# Interface changes in a nanobody against a bacterial ubiquitin-like domain-containing protein

Target, a bacterial ubiquitin-like domain-containing protein: MENDNGKEKADKDDNKIELEFVTTGGDLTDTFPENQPLHALKRQVMQRLGLDPSQADQFTVLRDGVELDESKKLSELGLTAGTVLFIERREVVKV

Starting nanobody, numbered sequentially: EVQLVESGGGLVQAGGSLRLSCVASGIIIEGHPLAWYRQPPGNERDWVATIYRERTFYADSVKGRFTVSRDNAKNTLYLQMNSLEPEDTATYYCWDFRSRIWGQGTLVTVSS

The predicted pose of the binder on its target:
Amino acid sequence: MENDNGKEKADKDDNKIELEFVTTGGDLTDTFPENQPLHALKRQVMQRLGLDPSQADQFTVLRDGVELDESKKLSELGLTAGTVLFIERREVVKV
Amino acid sequence: EVQLVESGGGLVQAGGSLRLSCVASGIIIEGHPLAWYRQPPGNERDWVATIYRERTFYADSVKGRFTVSRDNAKNTLYLQMNSLEPEDTATYYCWDFRSRIWGQGTLVTVSS
């Protein structure tokens, strides 16, 4: 009978998904935790690509030209590995 | 210096077709994400289509009718518009994500 310190199984929400973000500051392909809200990832991606994350509210995230709900986790958005997401100023996409 | 110039707009009857061109100068657009937007009279600008590498993306309102493509040798972005409807009437603009440049626009008028 083994009596080791129990190691928790990998968190069931610890899935990651490969995404490509395309912005005016450049492109970023990486894996991202699915359990993180999109608005937080937007800021992270903006900062990594040299955009000012304090201006994040002026930008939206698009899939196929349609704004995504940034309050949702990636897991809630129906994304698949390799999905291309665009980060674009709202006035460019604004109706 | 760096500019995008749209052309190919005009007056066409519903059901007709037009092909728009967007010629870039002062930059090489190969590899750039490029988009078409349109602005209907008196309305805000709407996204139409995007091309990025070999992938194309379309607004639901134009899927199956419009095709975006590029010719890298001519440094040109195209929009083939088929089965045009009066609701497609707008000034069409090309957009380069990397240079953050708009073209000047080309007017498409679709009469019923």

All structures and binding outcomes here were computed, and none was checked by experiment.

## Y52H+R55V

Made in CDR2 of the starting nanobody, Y52H+R55V was predicted to diminish binding. Y52 had hydrogen-bonded to target E20 and D27 while resting against target V22 and V84, and R55 had bonded to the backbone of target G82. Valine has no polar side chain to make that bond, but the candidate could not be placed reliably, so the cause stayed uncertain. The starting design remained the parent sequence.

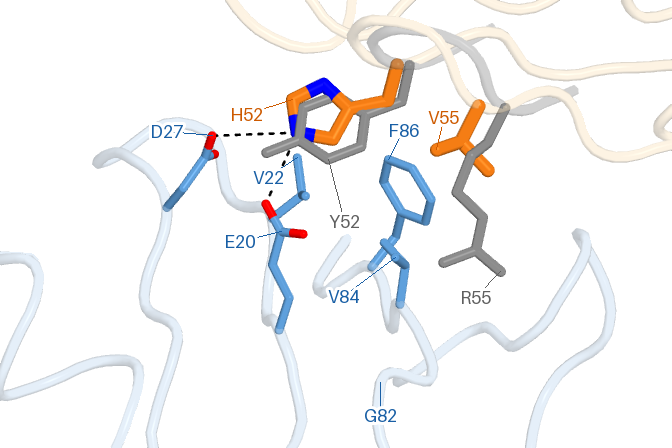
Y52H+R55V near target E20, D27 and G82, with old side chains gray, new ones orange and target residues blue. In every panel, a dashed line is a polar contact in that particular model; only those that persist from model to model count as bonds in the text.

## F57Y+F97D

The predicted effect of F57Y+F97D was negative, and neither change was kept. F57 in CDR2 and F97 in CDR3 had both leaned on target F86, with F97 also touching target E88. No dependable complex emerged, though aspartate plausibly traded aromatic packing for repulsion from that glutamate.

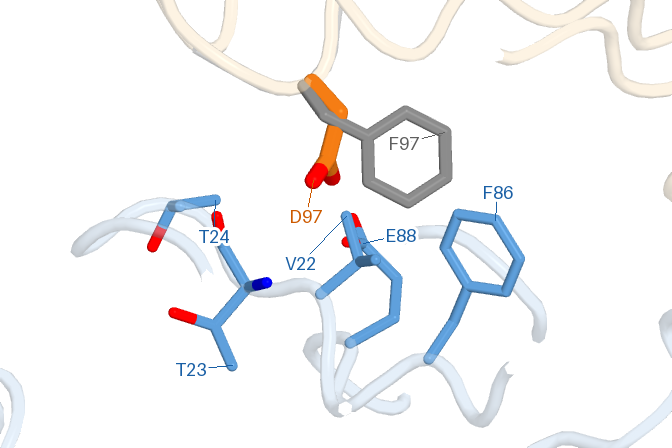
F97D overlaid on the parent's pose, near target F86 and E88.

## Y52M+R98L

Y52M+R98L was predicted to be damaging and was dropped. R98 in CDR3 had formed a salt bridge with target D27 and a hydrogen bond to the backbone of target T23. The new contacts were unresolved, but neither hydrophobic replacement could be expected to give target D27 a polar partner.

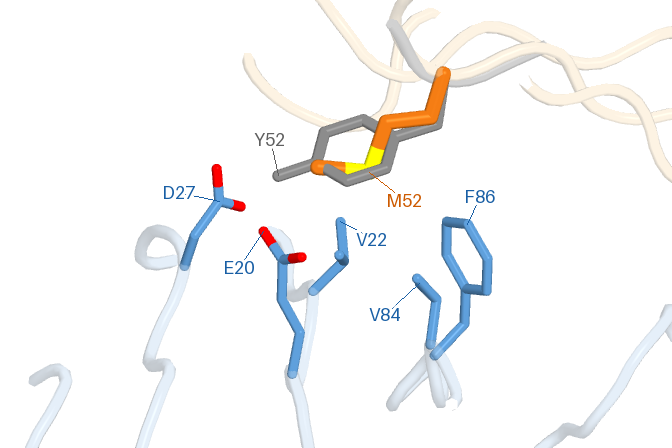
Y52M superimposed on the parent's pose beside target E20, V22 and D27.

## Y52E+F97R

Predicted binding diminished with Y52E+F97R, leaving the parent sequence unchanged. Glutamate at binder position 52 would face target E20 and D27, so like charges may have repelled where tyrosine had formed hydrogen bonds. The model was too uncertain to confirm this.

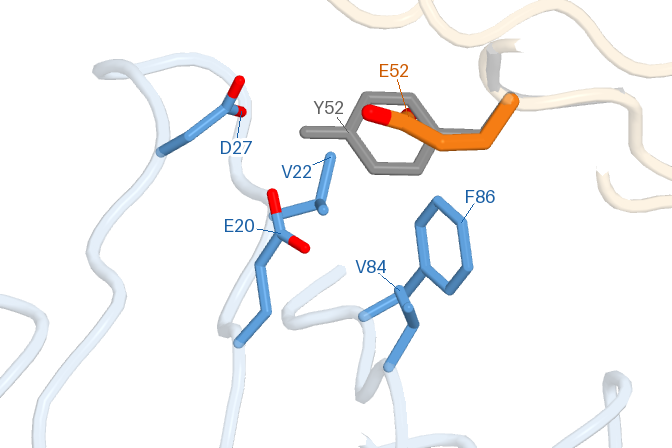
Y52E laid over the parent's pose, with target E20 and D27.

## F57Y+Y58F

F57Y+Y58F, which moved a hydroxyl between neighbouring CDR2 rings, had a negative predicted effect and was discarded. F57 had lain against target D64 and F86, whereas Y58 had no lasting contact. With no trustworthy placement for the candidate, the contacts did not explain the loss.

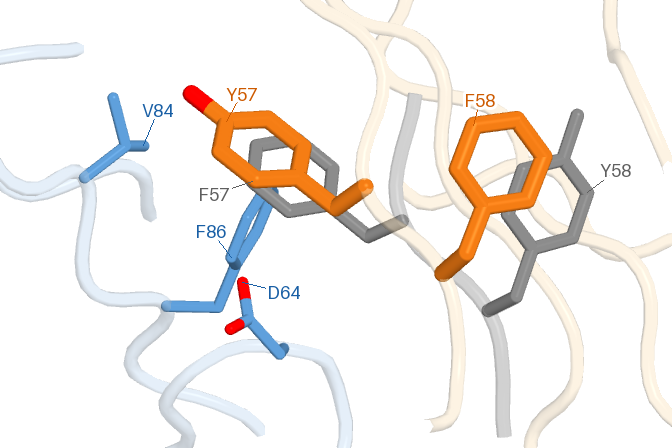
F57Y+Y58F with target D64, V84 and F86.

## R53K+F97R

R53K+F97R was predicted to be tolerated, roughly matching the parent sequence without replacing it. In CDR2, K53 preserved the salt bridge that R53 had made with target E20. R97 still touched target F86 and now paired with the charge of target E88. Arginine's long hydrocarbon stem and positive tip apparently compensated for the missing ring.

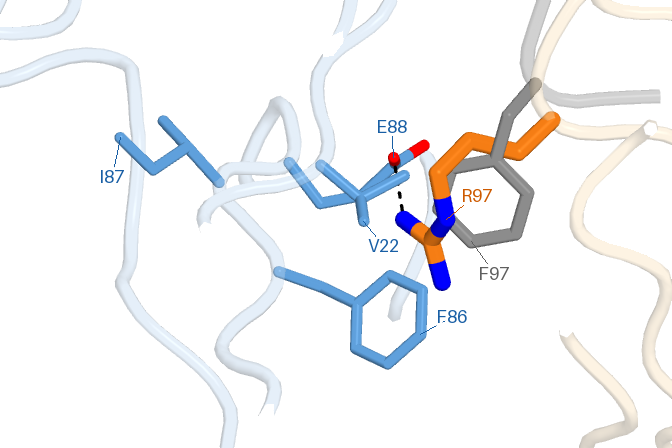
F97R beside target F86 and E88.

## Y52F+R53L

The Y52F+R53L candidate was predicted to diminish binding and was set aside. It lacked both the hydroxyl of Y52, which had bonded to target E20 and D27, and the charge of R53. Its orientation was unclear, but leaving those acids beside nonpolar groups was a likely cost.

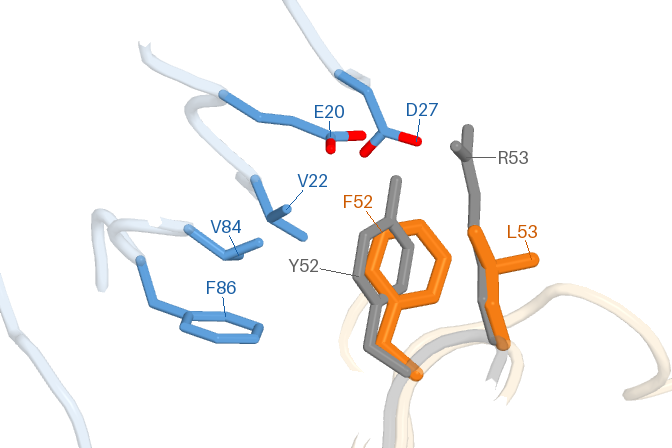
Y52F+R53L placed on the parent's pose, near target E20, V22 and D27.

## P33K+F97H

For P33K+F97H the predicted effect was negative, so the parent sequence stood. P33 in CDR1 had sat against target V22, a nonpolar spot that may suit a long, charged lysine poorly. H97 would also offer target F86 a more polar ring. No reliable structure was available to separate these possibilities.

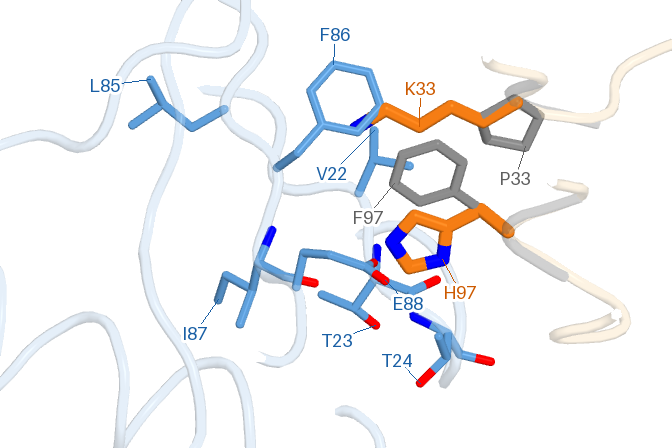
P33K+F97H overlaid on the parent's pose, with target V22, F86 and E88.

## R55K+R100K

R55K+R100K conserved charge and was predicted to be damaging. R55 had bonded to the backbone of target G82, and R100 in CDR3 had rested on target T24. Lysine's shorter reach may have mattered, but the candidate found no convincing fit that would show why. It was not retained.

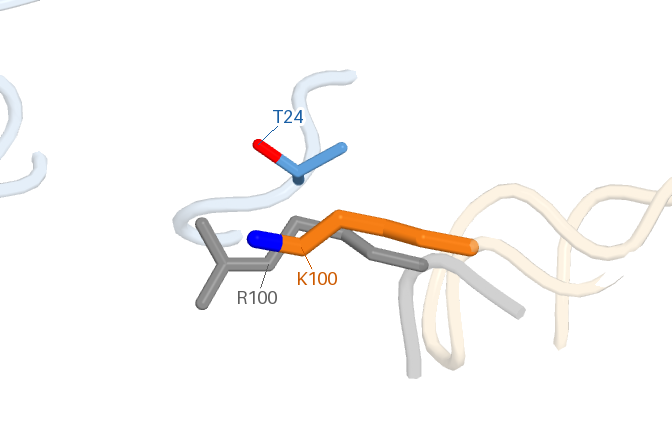
R100K next to target T24.

## R53L+W95R

R53L+W95R was predicted to diminish binding and went no further. W95 in CDR3 had hydrogen-bonded to target E88 and covered target V92. Although the new arrangement was uncertain, arginine probably replaced that broad ring poorly, and L53 could not maintain the salt bridge to target E20.

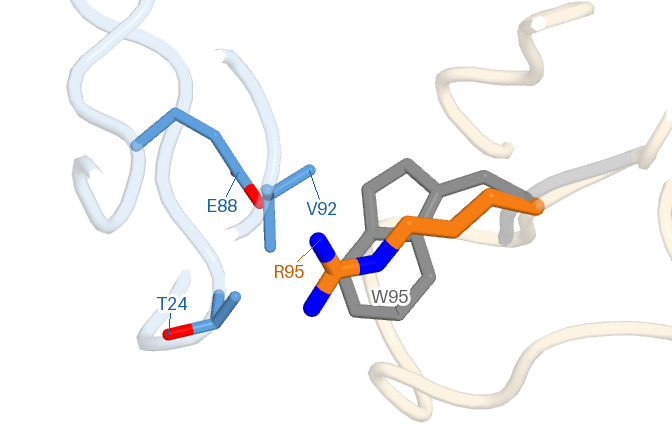
W95R superimposed on the parent's pose, near target E88 and V92.

## F97Y+R98F

The CDR3 pair F97Y+R98F had a negative predicted effect and was dropped. Y97 retained a ring that could in principle meet target F86, but F98 could not reproduce arginine's bonds to target T23 and D27. That loss was a plausible cause, though the complex could not be modelled with confidence.

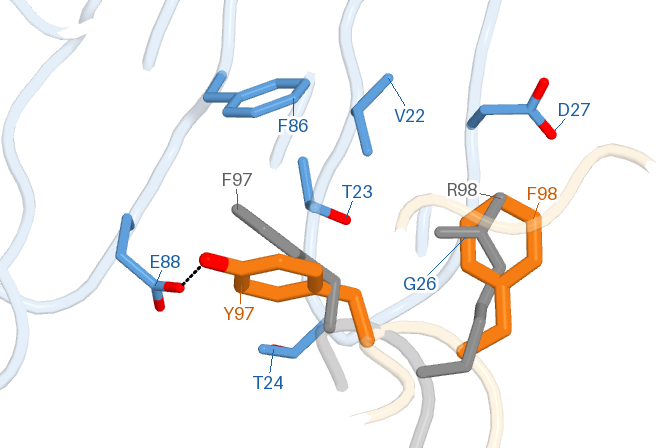
F97Y+R98F with target T23, D27, F86 and E88.

## F57L+Y58F

F57L+Y58F was predicted to be damaging, and the parent sequence was retained. Leucine would give target F86 less surface than F57 had, while offering target D64 no hydrogen bond. Y58F may also have acted indirectly, and the poorly defined model could not settle the matter.

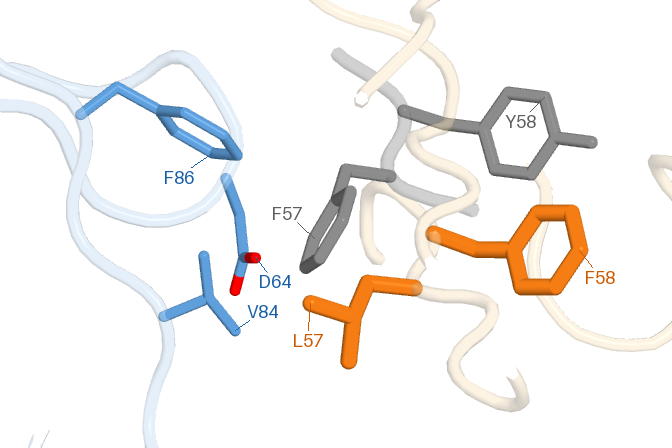
F57L+Y58F near target D64, V84 and F86.

## F57Y+R98L

With F57Y+R98L, predicted binding diminished, so neither change carried forward. Y57 added a hydroxyl to the ring that had met target D64 and F86, and L98 removed the charge paired with target D27. No credible placement resulted. Both changes had appeared in other unfavourable candidates, but never alone.

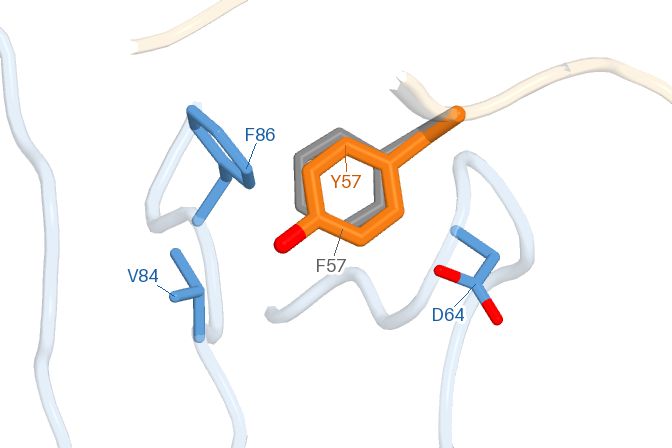
F57Y laid over the parent's pose, beside target D64 and F86.

## Y52H+R100S

Y52H+R100S was predicted to boost binding and became the parent sequence. H52 kept tyrosine's hydrogen bond to target D27 and its contact with target V22, while giving up target E20 and V84. S100 only grazed target T24, where R100 had rested.

These reduced contacts did not explain the gain. Since Y52H had fared worse alongside R55V, the accompanying change evidently mattered, and histidine alone could not be credited.

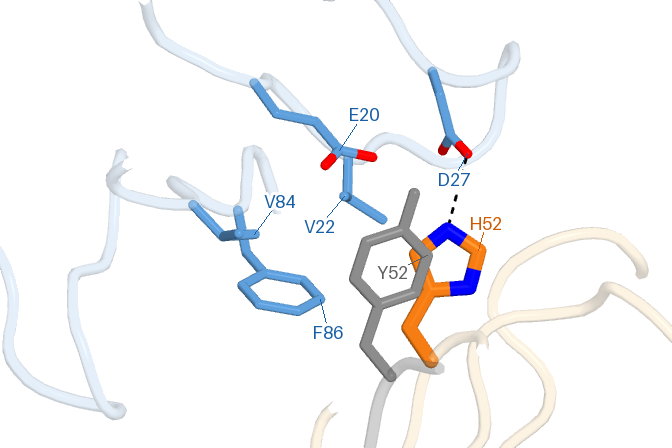
Y52H among target E20, V22, D27 and V84.

## R55Y+F57N

Added to the new parent sequence, R55Y+F57N was predicted to be highly advantageous, and both changes were carried forward. In that parent, R55 had formed a salt bridge with target E20 and touched target V84, while F57 had lain on target V84 and F86. Afterwards, Y55 and N57 each pressed against target D64 and hydrogen-bonded to it. A hydroxyl and an amide are good donors for aspartate, which may explain the joint benefit.

The nanobody also shifted on the target. Binder P33 reached target F86, and framework Y37 bonded to the backbone of target G65. Meanwhile binder T50 left target F86, and H52 lost target V22 and its bond to target D27. The gain may therefore have reflected the whole rearrangement.

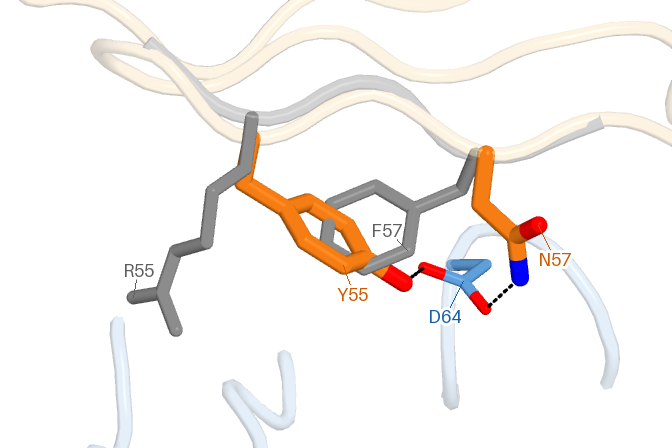
R55Y+F57N at target D64, with the old binder laid onto the new pose.

## R53G+Y55L

The predicted effect of R53G+Y55L was strongly negative, and the candidate was discarded. Neither new residue held a steady contact, so the salt bridge from R53 to target E20 and the bond from Y55 to target D64 disappeared. Binder W47 and T50 also lost their hydrogen bonds to the backbone of target D64, and binder W95 parted from target V93. One or both replaced residues probably helped seat the wider interface.

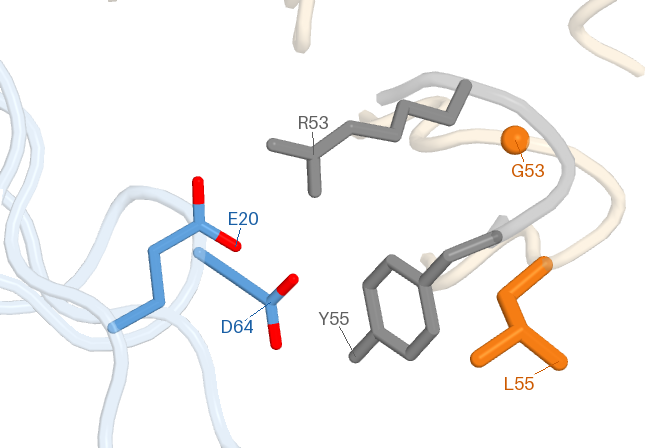
R53G+Y55L with target E20 and D64.

## P33A+Y55W

P33A+Y55W was predicted to diminish binding sharply and was not kept. P33 had fitted against target V22 and F86, to which alanine would offer less surface. Tryptophan is bulkier than Y55 and lacks its hydroxyl for bonding to target D64. Either could have been responsible, as the candidate's position was unresolved.

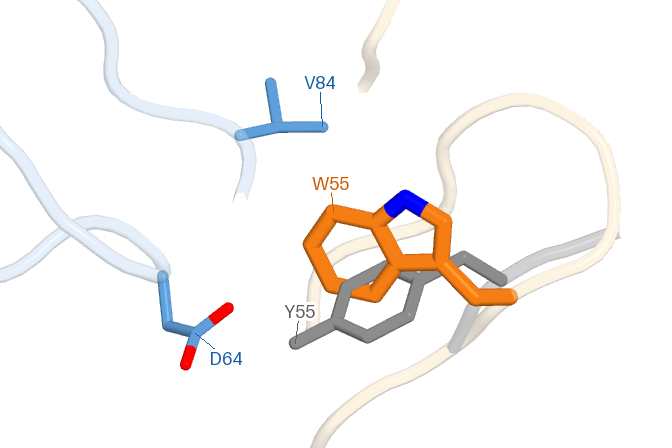
Y55W near target D64 and V84.

## Y52H+R55Y+F57N+R100S

The best design overall carried Y52H+R55Y+F57N+R100S. Together these changes were predicted to boost binding greatly over the start, although the modelled interface was only moderately confident.

Final sequence: EVQLVESGGGLVQAGGSLRLSCVASGIIIEGHPLAWYRQPPGNERDWVATIHREYTNYADSVKGRFTVSRDNAKNTLYLQMNSLEPEDTATYYCWDFRSSIWGQGTLVTVSS

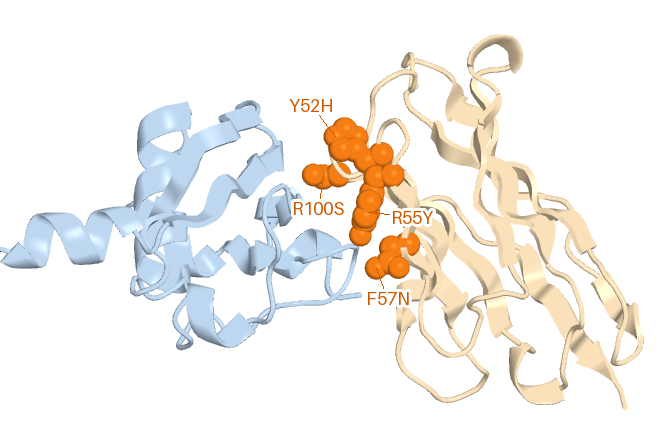
The final complex, with the target pale blue, the binder pale orange and side chains that differ from the start as orange spheres.

The predictions favoured hydrogen-bonding groups around target D64 and G65, supplied by binder Y55 and N57 along with Y37, W47 and T50. They also favoured polar partners for the other target acids: binder R53 for E20, R98 for D27 and S100 for E88. Rings covered the target's nonpolar surface, with binder P33 on V22 and F86, H52 on V84, F97 on L62 and F86, and W95 and W102 along V92 and V93. R53K+F97R was predicted to be tolerated, but was tried only in the starting design.

Because every candidate paired its changes, the warnings are inferences. The predictions argued against acids at binder positions 52 and 97, removing the positive charge at 53 or 98, and replacing P33 or W95. Once target D64 was engaged, they favoured keeping tyrosine at binder position 55 over leucine or tryptophan.